# Substitutions in a minibinder against tRNA-specific adenosine deaminase

Target, a bacterial tRNA-specific adenosine deaminase: MPRDENDLPDPDESHGHSGEGENEDEIFFDSRFMEEALRLARKAGAKEEVPVGAIIVREGQIIARAYNQVELLKDATAHAEMIALTQAQEAVGDWRLTDCTLYVTKEPCPMCAGAIVHTRLRRVVFGIGDPKAGALGGAFNLLDLKGLNHTCLVTPGFRAEESLSLLRQFFKERRG

Starting binder: QYQLTDEEVARYSRLSPAFRALLEDSQQAAAELRADPGGPLAPALRAIIKVNERRMLRIMRIYEAIRRARQ

This is the structural model for those sequences.
């Protein structure tokens, strides 16, 4: 999780990603689902949490809605992704999330990327990259580890500028 | 399927900020679910409530275990 403005990427690194083989319906649904994740990120910011939001979708239906709760719960592992994965496993009734897509406003850290692999998640769509601590291409890519029994589809940079704006505003309000 | 009593909810809301945060989130989710019980968010809202309830119960049981260890 970023700790201050120095942990944020430069503005010109926030470009969206174009997916190959996508149709207009897939892009439209991804945009709508990321909109809900962004709303949850704003909720986290309003509660004085780092503004990260996450949802999980299965068969076109939102089955998990979470936001960062590290300070609220006094739990360093209470990231939006971790909470959303737990909710999704409950909703599915299985620890395997093989037909689910995670939408998260910021690139997953190593802990969350590991959890994504453990749950066998099908796809991750993330907003702003994290060049210092991002584990799905930013600082490194956990999916490059040899010996993993699972790989995950990754769509980086989706609506990244909106995510970046929320993070910048959050840390600007707390400069000291 | 353990159900928290009103007394337990009141007690642990005072003792634990984490318990209180989980309760508030669950109350919000329950209100949204009542407003649109067949809506597209219903599965997520039900999962929120259930996962938070398990975390609240865990917090309570930790407090109880500490109390017993002091006997």

All structures and binding effects described here are computed predictions, not experimental measurements.

1. What does A21F, in the binder's second helix, do? Predicted binding is greatly improved. Alanine reaches only target L72, whereas phenylalanine lies against K47, Y67, Q69, L72 and L73, probably filling space left empty before. This candidate becomes the parent, the design that receives further substitutions until another outperforms it.

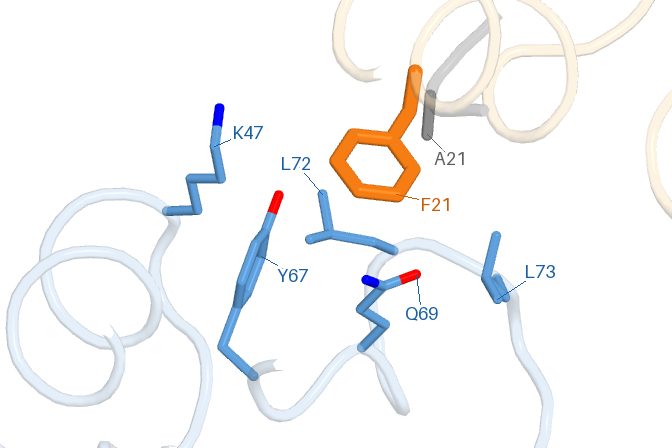
A21F with target K47, Y67, Q69, L72 and L73, showing the old side chain in gray, the new in orange and target residues in blue. These views use one predicted model apiece and draw its polar contacts as dashes; the description keeps to bonds found in a majority of the models.

2. How does A47D, in the third helix, fare? It is strongly disfavored by the calculation. The parent's alanine rests against target Q87, but the candidate cannot be placed reliably on the target. A larger, charged group may be hard to bury here.

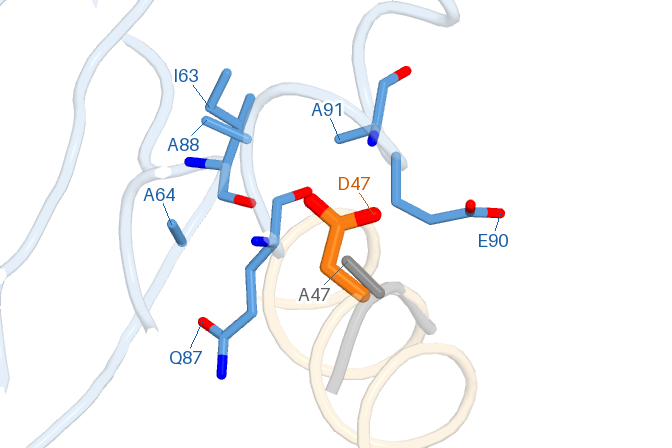
A47D overlaid on the parent's pose, with target I63, A64, Q87, A88, E90 and A91.

3. What follows from pairing E32M in the second helix with A44N in the third? The candidate underperforms badly in silico. In the parent, E32 forms a salt bridge with target R65, and A44 sits against the target strand from I62 to R65. No dependable complex emerges for the candidate, and the lost charge, crowding at the strand or both could be responsible.

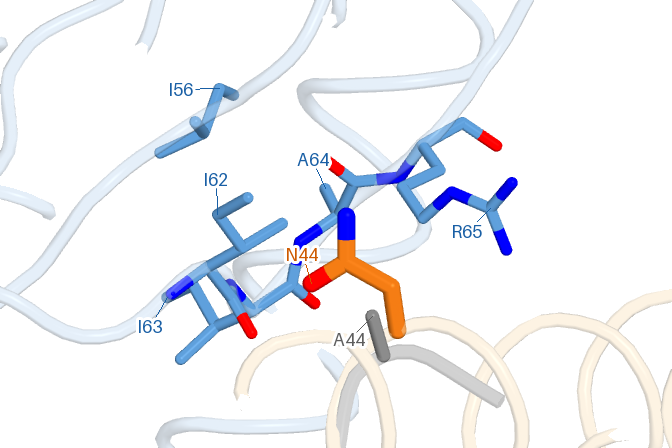
A44N superimposed on the parent's pose, with target I56 and I62 through R65.

4. Suppose F21L is combined with P43T, in the third helix: what happens? Predicted binding is sharply reduced. Leucine keeps only target L72 among the ring's partners, while binder position 43 trades target Q61 for I63. Given candidate 1, losing the ring is the likelier cause, though neither substitution is tested alone.

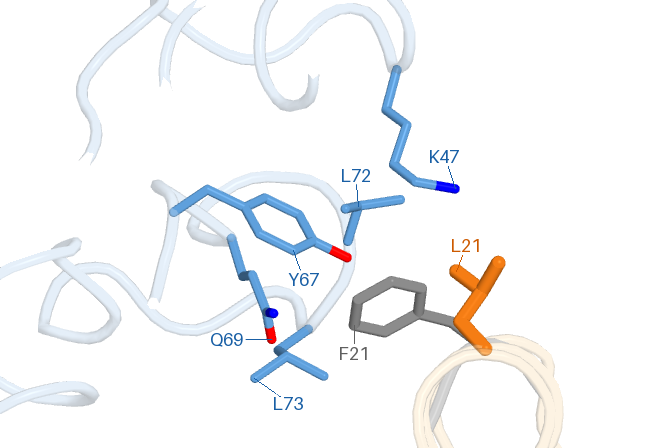
F21L beside target K47, Y67, Q69, L72 and L73.

5. What is the effect of A44T alone? It is predicted to be highly deleterious. Alanine fits against target I62, I63, A64 and R65, while threonine leaves the binding arrangement uncertain. The strand probably lies too close for a larger side chain, which would also fit candidate 3.

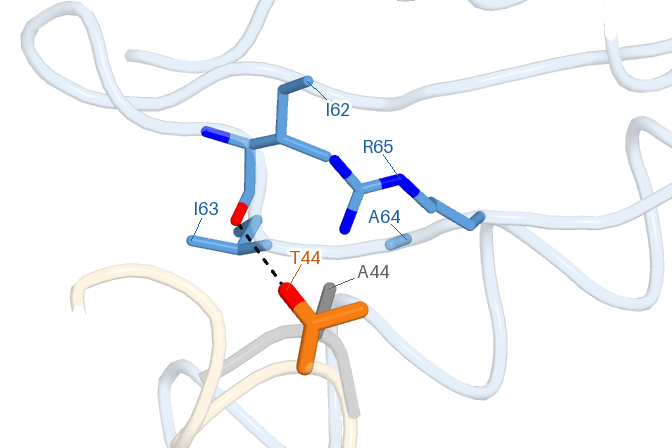
A44T with target I62, I63, A64 and R65.

6. How does R54A, in the third helix, compare with the parent? Predicted binding is essentially unchanged, and R54 is kept. Alanine gives up a salt bridge to target E90 and finds no lasting partner. Binder K50 also pairs with E90, which may make the arginine dispensable.

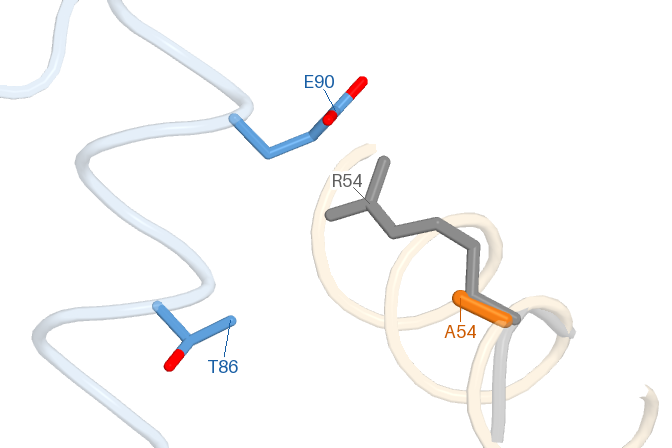
R54A with target T86 and E90.

7. What about Q28W, in the second helix? It underperforms in silico. Glutamine's hydrogen bond to target K43 gives way to a ring that only grazes K43 and R65, and binder E32 loses its salt bridge to R65. The added bulk apparently costs polar contacts while supplying little packing.

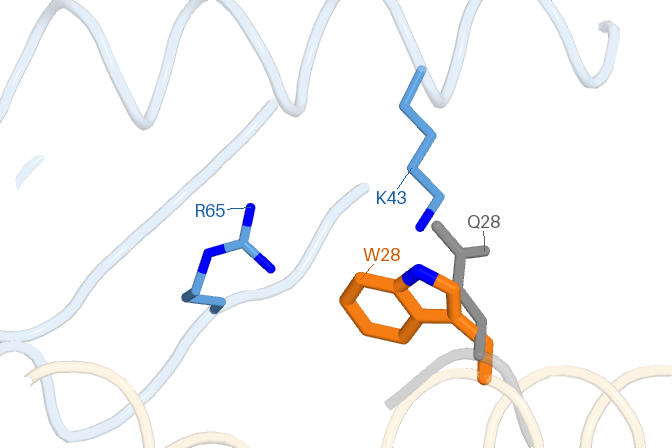
Q28W near target K43 and R65.

8. Where does P43I leave the design? Predicted binding is improved, making this the new parent. Proline contacts target Q61, whereas isoleucine meets the nonpolar I63. A better hydrophobic match may explain the gain, and replacing proline could also steady the third helix.

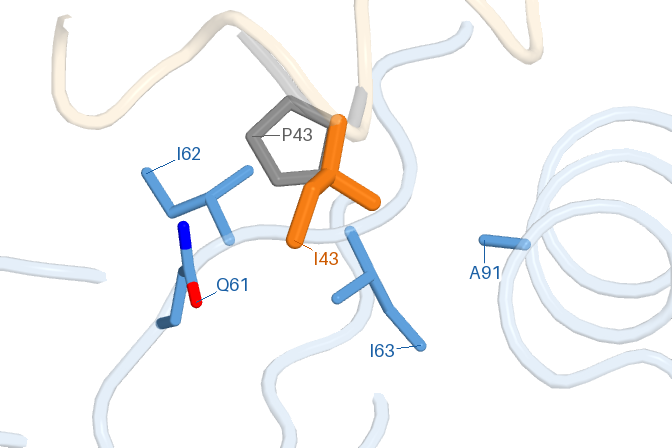
P43I with target Q61, I62, I63 and A91.

9. How does the calculation judge L22F, in the second helix? It is heavily disfavored. Either side chain reaches target L73, but with phenylalanine, binder A18 loses L73, F21 loses target K47, and D25 loses its hydrogen bond to target Y67. The larger ring seems to unseat its neighbors.

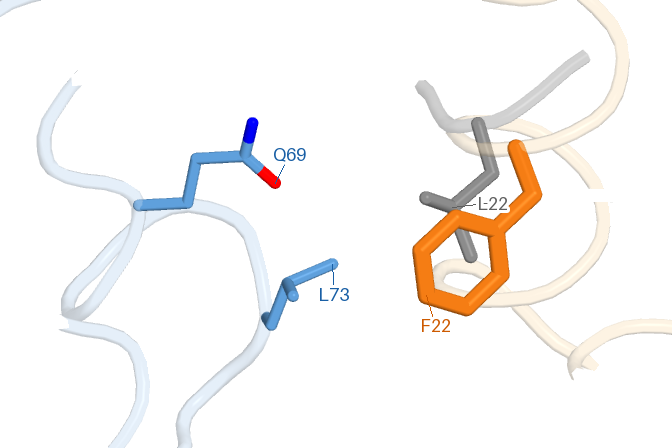
L22F beside target Q69 and L73.

10. What comes of D25F, one turn along that helix? Predicted binding is greatly reduced. Aspartate hydrogen-bonds to target Y67, which a phenylalanine side chain cannot do in the same way. The candidate has no well-defined placement, so lost bonding and excess bulk remain only possible explanations.

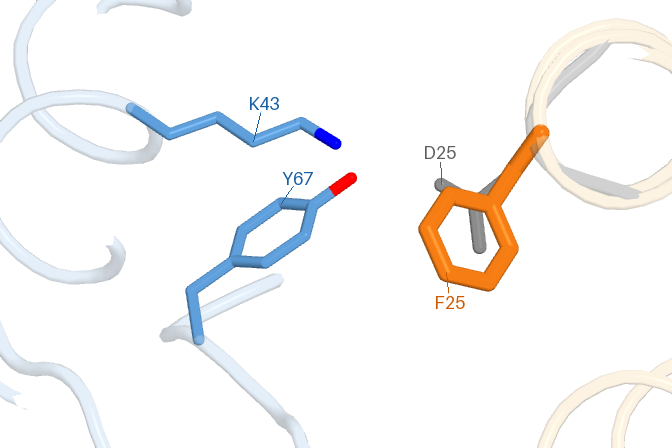
D25F overlaid on the parent's pose, with target K43 and Y67.

11. Does A18M, early in the second helix, alter predicted binding? Yes, it is reduced. Methionine retains alanine's contact with target L73 and adds K74, while binder Q28 gains a hydrogen bond to target K43. These added contacts do not explain the decline.

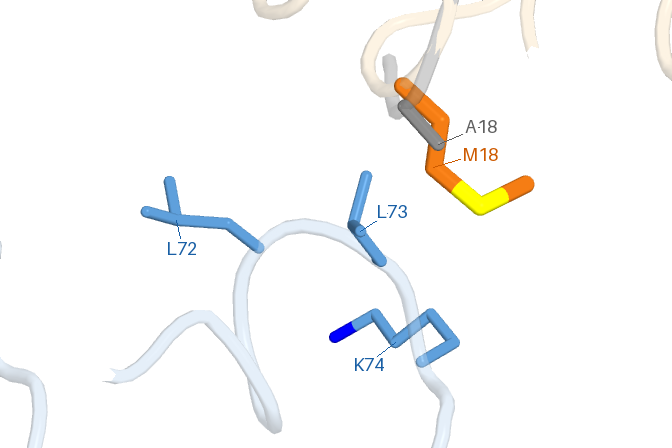
A18M with target L72, L73 and K74.

12. What results when F21A accompanies I48E, in the third helix? The pair is predicted to be about neutral and is not carried forward. Binder position 21 now merely brushes target L72. Glutamate 48 forms a salt bridge with target R65, which isoleucine hardly reached, while binder L41 and A44 lose their packing against R65. Since the ring matters so much in candidate 1, the bridge may be offsetting its loss, but I48E is not tested alone.

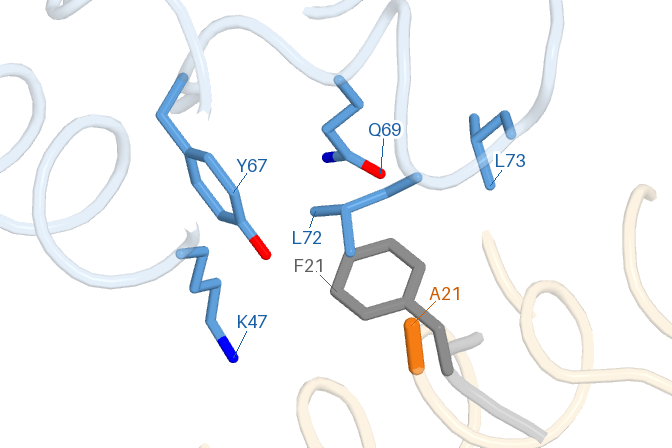
F21A with target K47, Y67, Q69, L72 and L73.

13. And I48Q by itself? Predicted binding stays about the same, and the parent keeps I48. Glutamine, like isoleucine, only skims target R65 and Q87, so little seems to be gained or lost there. A hydrogen bond from binder Q28 to target K43 appears without evident benefit.

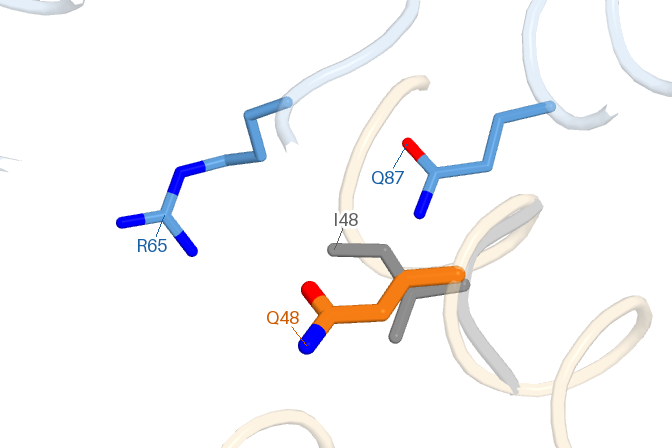
I48Q near target R65 and Q87.

14. How do A18T and F21A fare together? They underperform by a wide margin in silico. Threonine keeps the contact with target L73 and adds a hydrogen bond to the L72 backbone, but binder position 21 is left with L72 alone. The new bond apparently cannot replace the aromatic packing, although threonine's own effect is unresolved.

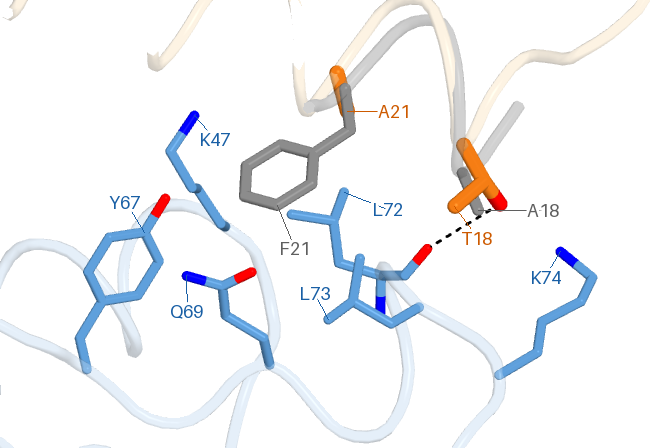
A18T and F21A with target K47, Y67, Q69, L72, L73 and K74.

15. What happens with Q28E plus L41D, in the third helix? The candidate outperforms the parent in silico and replaces it. Glutamate turns a marginal contact with target K43 into a salt bridge. Aspartate exchanges leucine's packing against target I62 and R65 for a salt bridge to R65, though it lies near the like-charged target E36. The attractions plausibly outweigh that repulsion, but neither substitution can be credited separately.

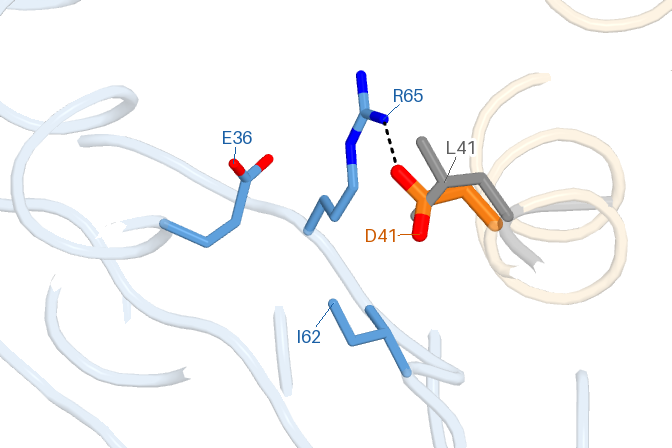
L41D with target E36, I62 and R65.

16. What does D25V do to this parent? It is predicted to be deleterious. Valine scarcely reaches target Y67 and cannot hydrogen-bond to it, while the third helix gains some contacts and loses others. Together with D25F, this suggests that the site prefers a small polar partner.

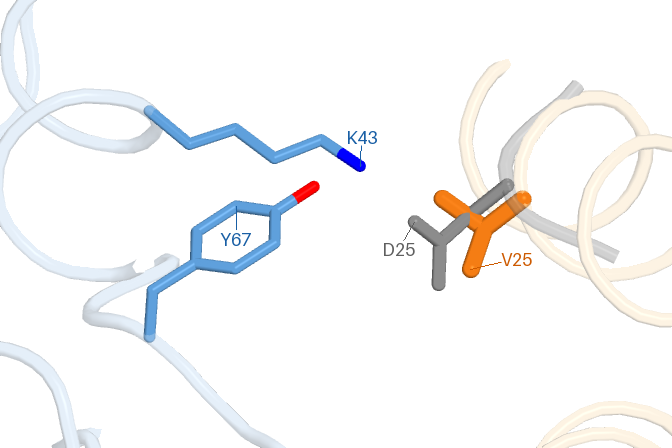
D25V beside target K43 and Y67.

17. How does E32Y with I48Q compare? The pair is disfavored by the calculation. Tyrosine forfeits the salt bridge to target R65 and makes no persistent contact, while glutamine remains at the fringe of target R65 and Q87. Because I48Q is about neutral in the previous parent, E32Y is the probable cause.

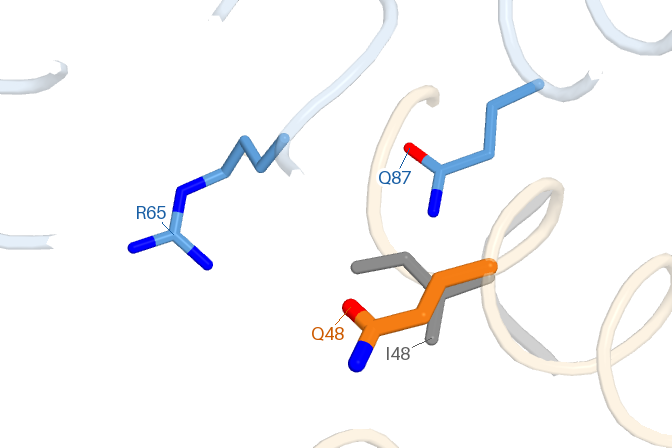
I48Q with target R65 and Q87.

Candidate 15 is the best overall. It carries A21F, Q28E, L41D and P43I, has a confidently modelled interface and far outperforms the starting binder in silico.

Its sequence: QYQLTDEEVARYSRLSPAFRFLLEDSQEAAAELRADPGGPDAIALRAIIKVNERRMLRIMRIYEAIRRARQ

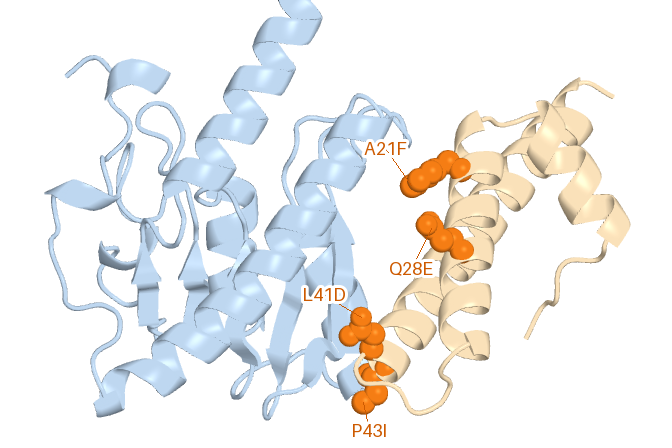
The final complex, with the target in pale blue, the binder in pale orange and side chains that differ from the start as orange spheres.

Against this target, the predictions favor an aromatic ring at binder position 21, covering the patch around target Y67, L72 and L73, and isoleucine at 43 against target I63. They favor aspartate at 25 to hydrogen-bond with target Y67, and acidic residues at 28, 32 and 41 facing target K43 and R65, with 28 and 41 supported only as a pair. Binder K50, V51 and R55 also contact the target but are untested, while R54 appears optional.

The calculations argue for keeping alanine at binder positions 44 and 47, avoiding extra bulk at 18, 22 and 28, and avoiding nonpolar replacements at 25. Predicted binding appears to follow how well each side chain's size and charge fit its site more than how many target residues it reaches.